Researcher: The target is a cyclic nucleotide-binding domain-containing protein from Bacillota, possibly just one domain of it.

Target sequence: MHIIEIIESNKGIKKILRDCPYEILKKWEFKEYSKGQLICHQDMQYEYFYIIVKGYANISLTAENGKKYSQAIYKNGDYFGELEIFDNKPYICSIEALTDIQVIRIGRENFLKWIDKDKSFSLHIMKTFRKEINFHCIYRCR

The starting design is a 63-residue minibinder: MLTRSEYMRLHLELSARADRTYKRFVRAIRRGDSEARVDRLSRRAVRYSQRAFRAYAMVEALR

Co-folded model of the target and the binder:
């Protein structure tokens, strides 16, 4: 699916990508995952920033007792991977497709170039980043 | 302040509520229920799960 078609069909994604420079906009990749498929594994290093186009994803952590605890359910217009890119550390949660899911993703290098060139998105991410840091502090194991 | 045993009981109760709400959420998606209902169920399921995890963390801290 072409990035322009995705932008025109999704108001949330259109808003996020509004000021994304063309040179970076053409670097987005469309990916699909089947229900039950893991998009990102707990403790893996993220190489991408993801935006959900369609479907639902569960963000969960597996504790020492072997039990999974859902931390968020994301849907169209939600995104993930930004904290791991900035922190350069493994994600403490797994991300699993709850339905068939469509995403767009962009590599770490191009995400950082986008942040550098798009002040409005940078400000949005800074606000979101503050919330996520507080969330991670609350939900860190031990 | 709760005891370790009381936190374990709380963890089990919140986990059961999370599981039941998650099942309702999945059924709501399958049925094509309204976006408002799906969103409400997803938020509730996550809230119960987060509280269950915090209760379990207290069980471990009081070990």
């Amino acid at each position: 699916m072409h990035i322009i078609e995705i932008i025109e069909s999704n108001k949330g994604i259109k808003k996020i990508l509004r000021d994304c420079p063309y040179e970076i906009l053409k670097k987005w990749e469309f990916k699909e995952y089947s229900k039950g498929q893991l998009i990102c594994h707990q403790d893996m290093q993220y190489e991408y920033f993801y935006i959900i186009v369609k479907g639902y994803a569960n963000i969960s952590l597996t504790a020492e007792n072997g039990k999974k605890y859902s931390q968020a359910i994301y849907k169209n217009g939600d995104y993930f991977g930004e904290l791991e890119i900035f922190d350069n550390k493994p994600y403490i949660c797994s991300i699993e497709a709850l339905t068939d899911i469509q995403v767009i993703r962009i590599g770490r290098e191009n995400f950082l170039k986008w942040i550098d060139k798009d002040k409005s998105f940078s400000l949005h991410i800074m606000k979101t980043f503050r919330k996520e840091i507080n969330f991670h502090c609350i939900y860190r194991c031990r | 302040m709760l005891t370790r045993s009381e936190y374990m009981r709380l963890h089990l109760e919140l986990s059961a509520r999370a599981d039941r709400t998650y099942k309702r959420f999945v059924r709501a998606i399958r049925r094509g229920d309204s976006e408002a209902r799906v969103d409400r169920l997803s938020r509730r399921a996550v809230r119960y799960s987060q509280r269950a995890f915090r209760a379990y963390a207290m069980v471990e801290a009081l070990r």

Where does it sit?

Modeller: Its two helices lie against the target's strands, around L61 and Y69 to I73, and reach loop residues including Y56, K75 and L98. Every structure and binding effect here is predicted by computation, not measured in a laboratory. Each trial mutates the best binder so far, the parent, and is compared with it.

Researcher: What does S49→A do in helix 2?

Modeller: It is predicted to diminish binding. Alanine still touches the target's S70 but lacks the hydroxyl that hydrogen-bonded to its backbone. A new contact between binder H11 and target K67 apparently does not compensate.

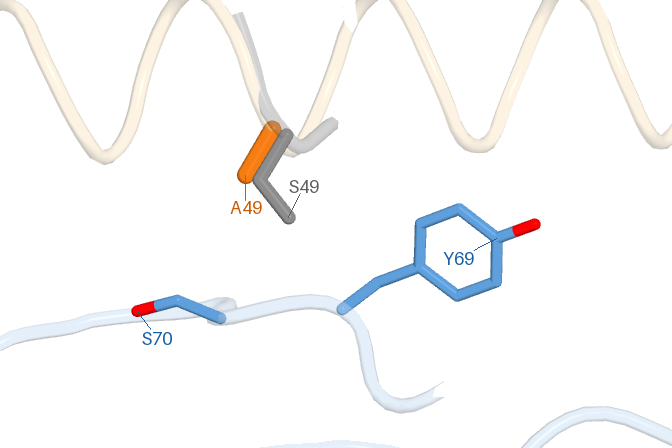
S49→A beside target Y69 and S70, with the old side chain gray, the new one orange and target residues blue. Here and below, any dashes link polar atoms that lie close in one sampled model; only those that persist from model to model count as bonds in the text.

Researcher: And F25→E, in helix 1?

Modeller: The calculation strongly disfavors it and finds no reliable placement for the binder. Phenylalanine rests against the target's Y56, I73 and L98, a hydrophobic patch where burying a charge is probably costly.

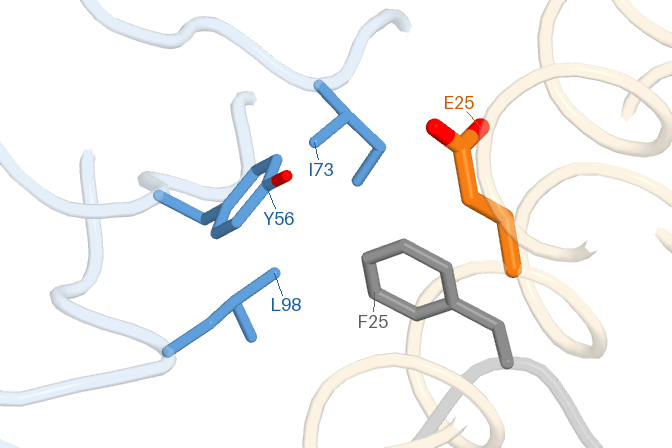
F25→E with target Y56, I73 and L98.

Researcher: What about F25→K, F53→L and R54→Y together?

Modeller: They are predicted to be very harmful, leaving the binding mode uncertain. The same patch again receives a charge, while helix 2 loses the ring lying against target L61, Y69 and Y139. R54 only grazes target I138 in the parent. No one mutation can be singled out.

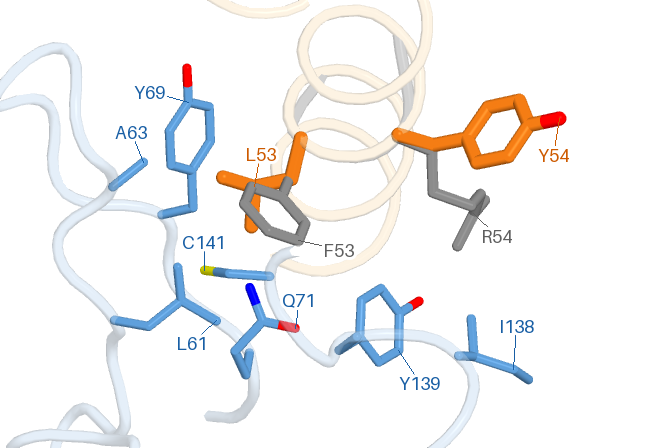
F53→L and R54→Y laid onto the parent's pose, near target L61, Y69 and I138.

Researcher: How does V46→H fare?

Modeller: It underperforms badly in silico, with no dependable docked structure. Valine in helix 2 nestles against the target's Q71, A72 and I73, and a larger, polar ring probably does not fit there.

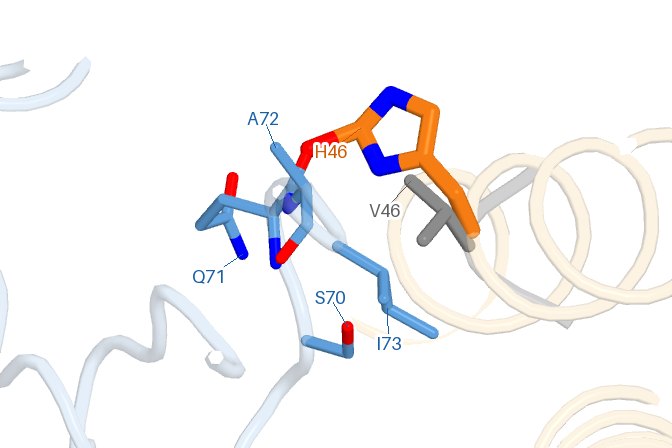
V46→H against target S70 to I73.

Researcher: Take A52→S, Y56→Q and E60→A, all in helix 2.

Modeller: This variant is predicted to bind more weakly. Serine keeps alanine's contact with target Y69, and position 60 makes no lasting contact either way. Glutamine retains tyrosine's contact with target N65 but loses A63. Binder H11 gains target K67 while giving up its hydrogen bond to Y69. Either loss could contribute.

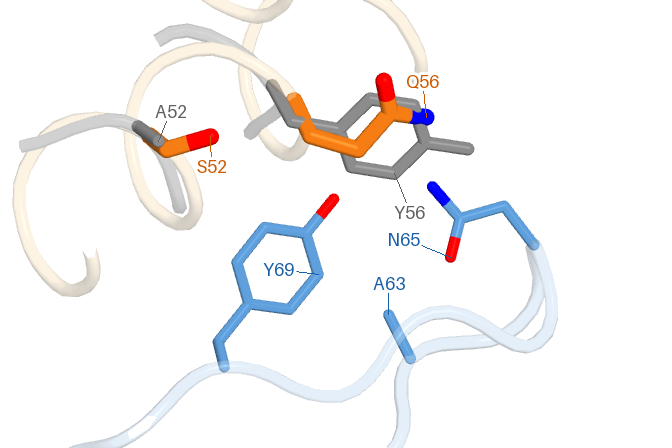
Y56→Q and A52→S near target A63, N65 and Y69.

Researcher: What happens with I29→L in helix 1?

Modeller: It is predicted to boost binding, and becomes the parent. Leucine touches target Y56 and T99 just as isoleucine does, while binder Y22, F25 and V46 lose contact with target L98, Y56 and I73, respectively. The contacts do not explain the gain, though leucine generally suits helices better.

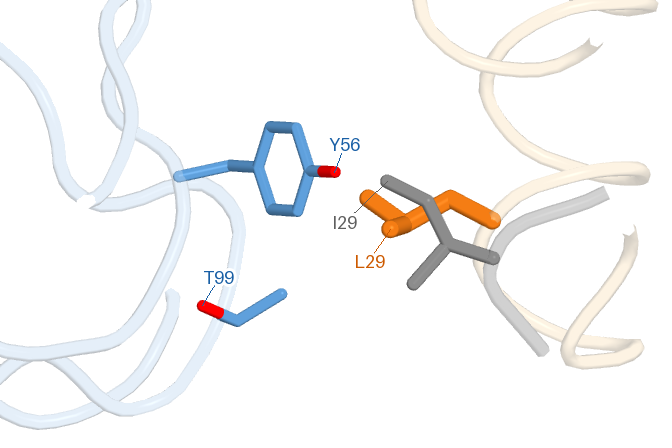
I29→L beside target Y56 and T99.

Researcher: And V38→F with F53→I?

Modeller: The pair is strongly disfavored by the calculation, and no convincing complex forms. V38 in helix 2 meets target Y56, where a ring may be too bulky. Isoleucine may also cover target L61, Y69 and Y139 less well than F53 does. Their effects cannot be separated.

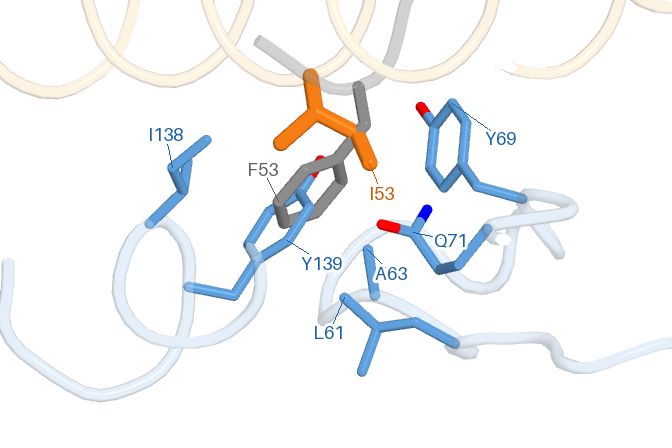
F53→I near target L61, Y69 and Y139.

Researcher: What does S49→F do?

Modeller: It is predicted to be harmless but no real help, so the parent stays. The hydrogen bond to target S70 goes, but the ring lies against both S70 and Y69. Binder Y22 gains contact with target N58, and Q50 loses its packing against target Q71. Added surface may replace the bond, something alanine cannot offer.

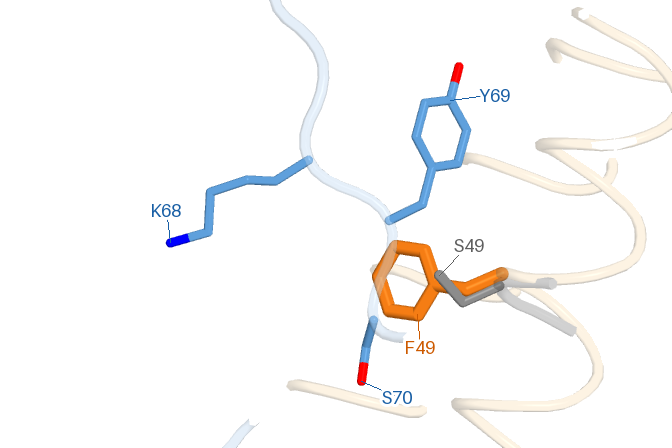
S49→F beside target K68, Y69 and S70.

Researcher: How about F25→P with R54→H?

Modeller: Together they underperform in silico. Proline keeps target I73 but loses L98, and may distort helix 1. Histidine gives up arginine's faint contact with target I138. Binder L29 also leaves target T99, and Y22's new contacts with target N58 and S70 seem insufficient to compensate.

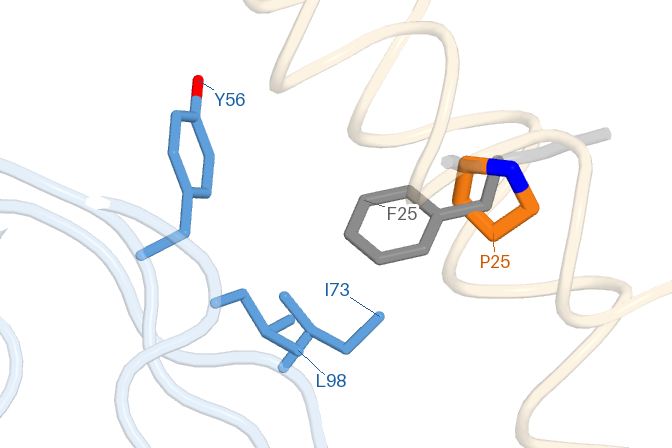
F25→P with target Y56, I73 and L98.

Researcher: What of E35→D, V46→L and Y56→T?

Modeller: They are predicted to diminish binding sharply, and the binder's position becomes unreliable. E35 in helix 2 forms a salt bridge with target K75, which shorter aspartate may struggle to reach. Leucine could crowd target Q71 and A72, and threonine removes the tyrosine that touches target A63 and hydrogen-bonds to N65. Any of these might be responsible.

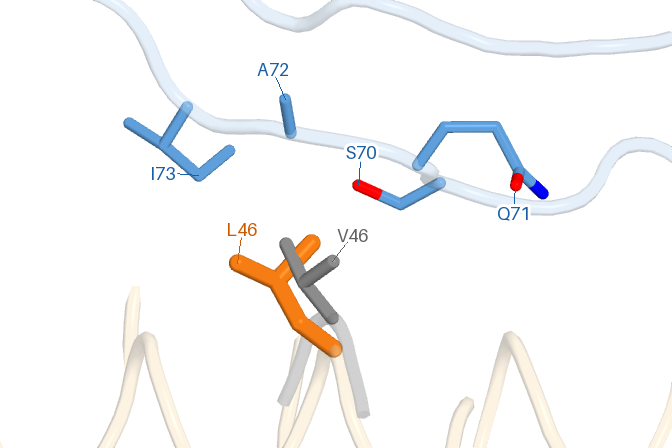
V46→L against target S70 to I73.

Researcher: And V46→G with F53→T?

Modeller: The prediction is much weaker binding, with no trustworthy pose. Both mutations strip hydrophobic surface from helix 2, one facing target Q71 and A72, the other L61, Y69 and Y139. Glycine may also loosen the helix.

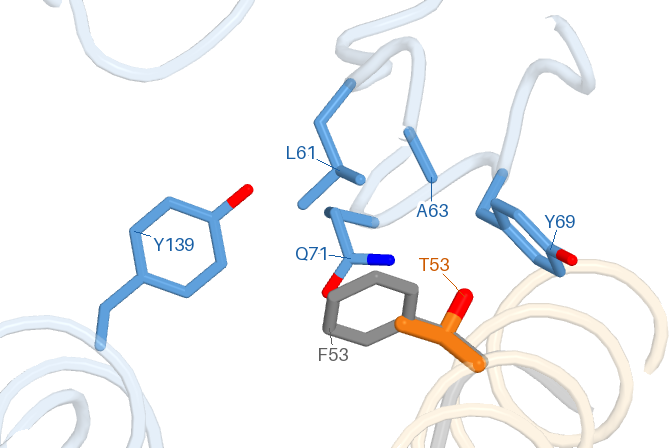
F53→T laid onto the parent's pose, near target L61, Y69 and Y139.

Researcher: What follows from F25→K with D39→T?

Modeller: This variant falls far below the parent in silico and cannot be placed with confidence. Lysine brings charge to target I73 and L98, while threonine cannot make the salt bridge from helix 2 to target K75. That fits the other charged variants at 25, without isolating D39's contribution.

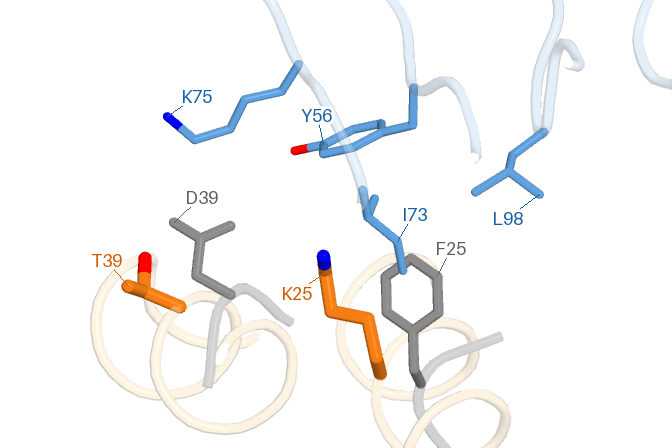
F25→K and D39→T near target I73, K75 and L98.

Researcher: How does S42→K do in helix 2?

Modeller: It is predicted to be harmful. Lysine keeps serine's contact with target I73 but approaches K75, so repulsion is a likely cause. Binder V46 regains target I73, while L29 and V38 lose target T99 and Y56, respectively.

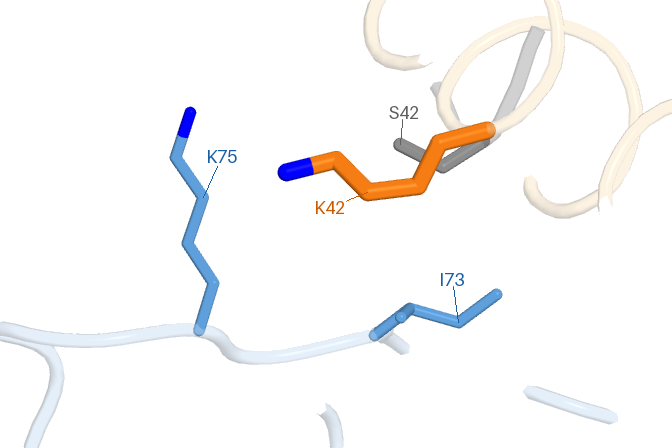
S42→K beside target I73 and K75.

Researcher: Consider L29→A, Q50→R and Y56→I.

Modeller: The calculation disfavors them heavily and gives no credible arrangement. In the parent, L29 covers target Y56 and T99, Q50 hydrogen-bonds to the backbone of target Q71, and binder Y56 meets target A63 and N65. Altering all these may remove too much support, but the blame cannot be divided.

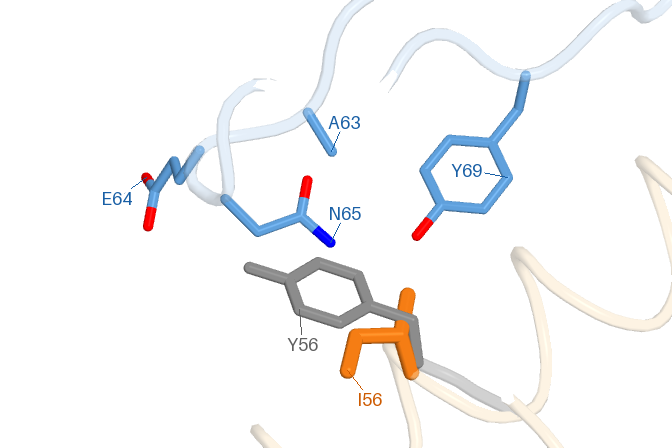
Y56→I laid onto the parent's pose, near target A63, N65 and Y69.

Researcher: What about L12→A with A57→Q?

Modeller: The pair is predicted to bind more tightly, and both mutations carry forward. Position 12 in helix 1 has no stable target contact before or after. In helix 2, glutamine reaches where alanine cannot, hydrogen-bonding to the backbone of target I138. That may explain the gain, though neither mutation is tested alone.

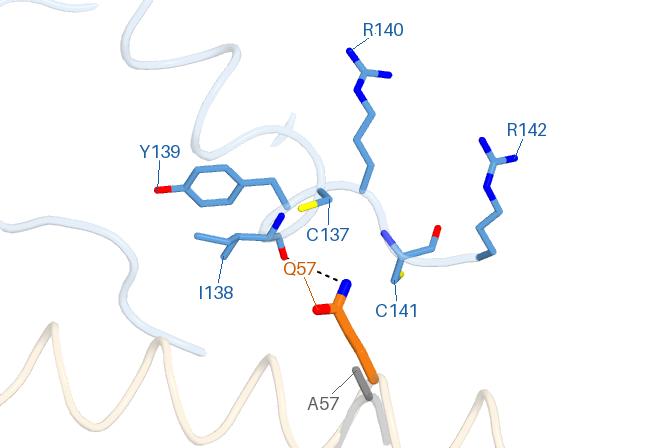
A57→Q beside target C137 to R142.

Researcher: And V26→L, R30→Q and Y48→D?

Modeller: They outperform the parent in silico, and all are kept. In helix 1, leucine newly brushes target L98, and glutamine removes a positive charge near target K35, plausibly easing repulsion. Position 48 in helix 2 stays off the interface. Binder Y22 gains a hydrogen bond to target N58 and L29 reaches target L98, while Q50 loses packing against target Q71. The credit belongs to the group.

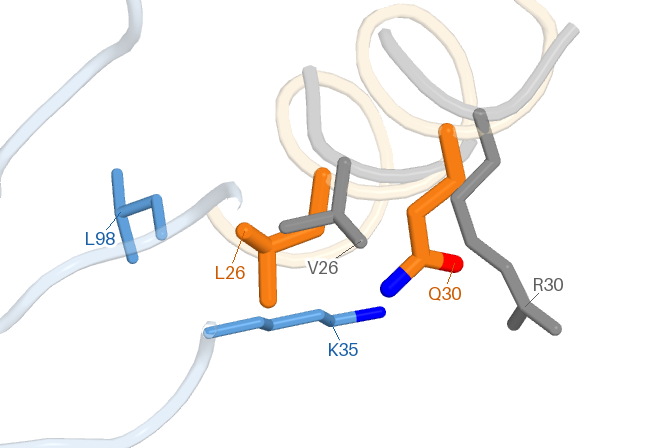
R30→Q and V26→L near target K35 and L98.

Researcher: What does F25→L do?

Modeller: Predicted binding is essentially unchanged, so phenylalanine stays. Leucine holds on to target I73 but loses L98. Hydrophobic bulk appears to matter more here than an aromatic ring.

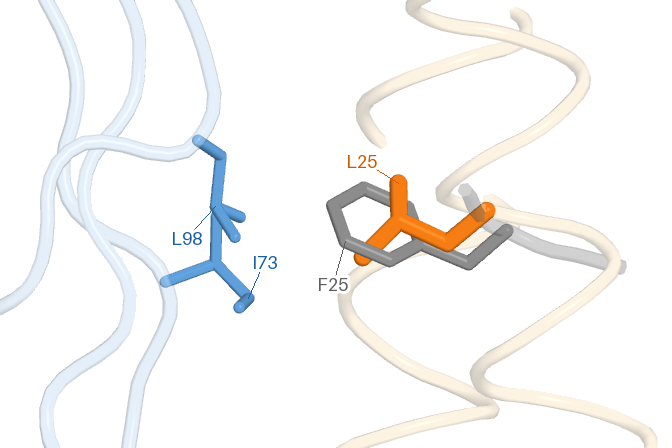
F25→L with target I73 and L98.

Researcher: How do Y22→L and F53→H fare?

Modeller: They are disfavored by the calculation. Leucine in helix 1 loses tyrosine's hydrogen bond and packing with target N58, and the more polar histidine keeps target Y69 but loses L61. Binder L29 and V46 also let go of target L98 and Q71, although binder Y56 gains a hydrogen bond to target N65. Either mutation could account for the decline.

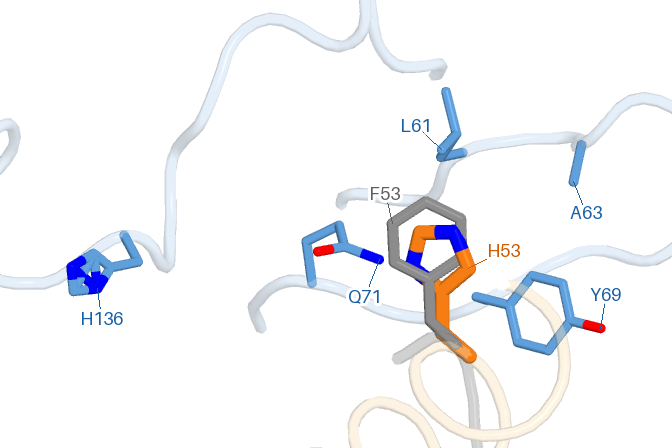
F53→H near target L61, Y69 and Q71.

Researcher: And H11→F, Y22→F and E35→S?

Modeller: This combination is predicted to bind more weakly. In helix 1, F11 touches target Y69 without histidine's hydrogen bond or its K67 contact, and F22 touches target N58 and S70 without tyrosine's hydrogen bond. Serine loses the salt bridge to target K75. Binder Y56 trades contact with target Y69 for a hydrogen bond to N65. The lost polar interactions probably matter, though none is isolated.

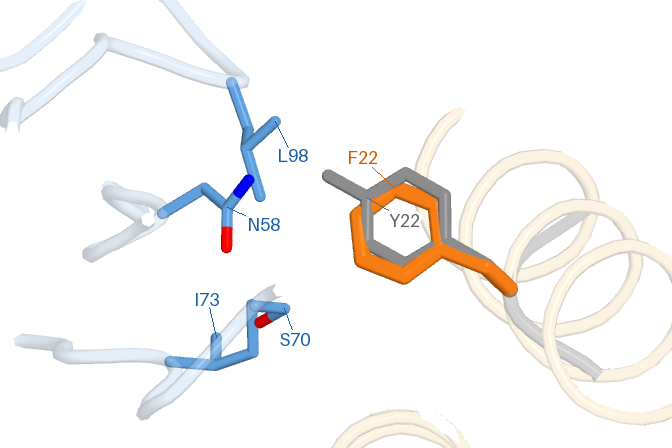
Y22→F near target N58, S70, I73 and L98.

Researcher: Which design is best overall?

Modeller: The one carrying L12→A, V26→L, I29→L, R30→Q, Y48→D and A57→Q. It far outperforms the start in silico, with a confidently modelled interface, although Q57's hydrogen bond is not among its final contacts.

Final sequence: MLTRSEYMRLHAELSARADRTYKRFLRALQRGDSEARVDRLSRRAVRDSQRAFRAYQMVEALR

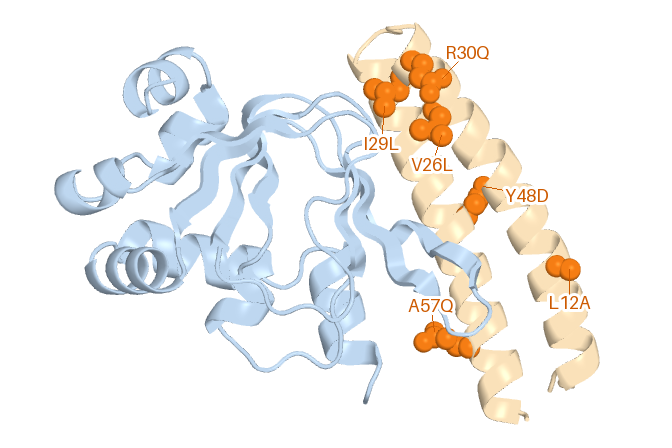
The final complex, with the target pale blue, the binder pale orange and side chains differing from the start as orange spheres.

Researcher: So what does this target want from a binder?

Modeller: The predictions favor phenylalanine or leucine at binder position 25 against target I73, leucine at 29 against target Y56, L98 and T99, and compact valine at 46 against target Q71 and A72. Position 49 accepts hydrogen-bonding serine or broad phenylalanine, with alanine doing less well.

Evidence from combined mutations also supports keeping binder F53 against target L61 and Y69, binder Y56 against target A63 and N65, and acidic E35 and D39 beside target K75. It likewise favors hydrogen bonds from binder H11, Y22 and Q50 to target Y69, N58 and Q71, respectively.

The calculations argue against charge at 25, a bulky polar ring at 46, and positive charge near the target's K75 and possibly K35.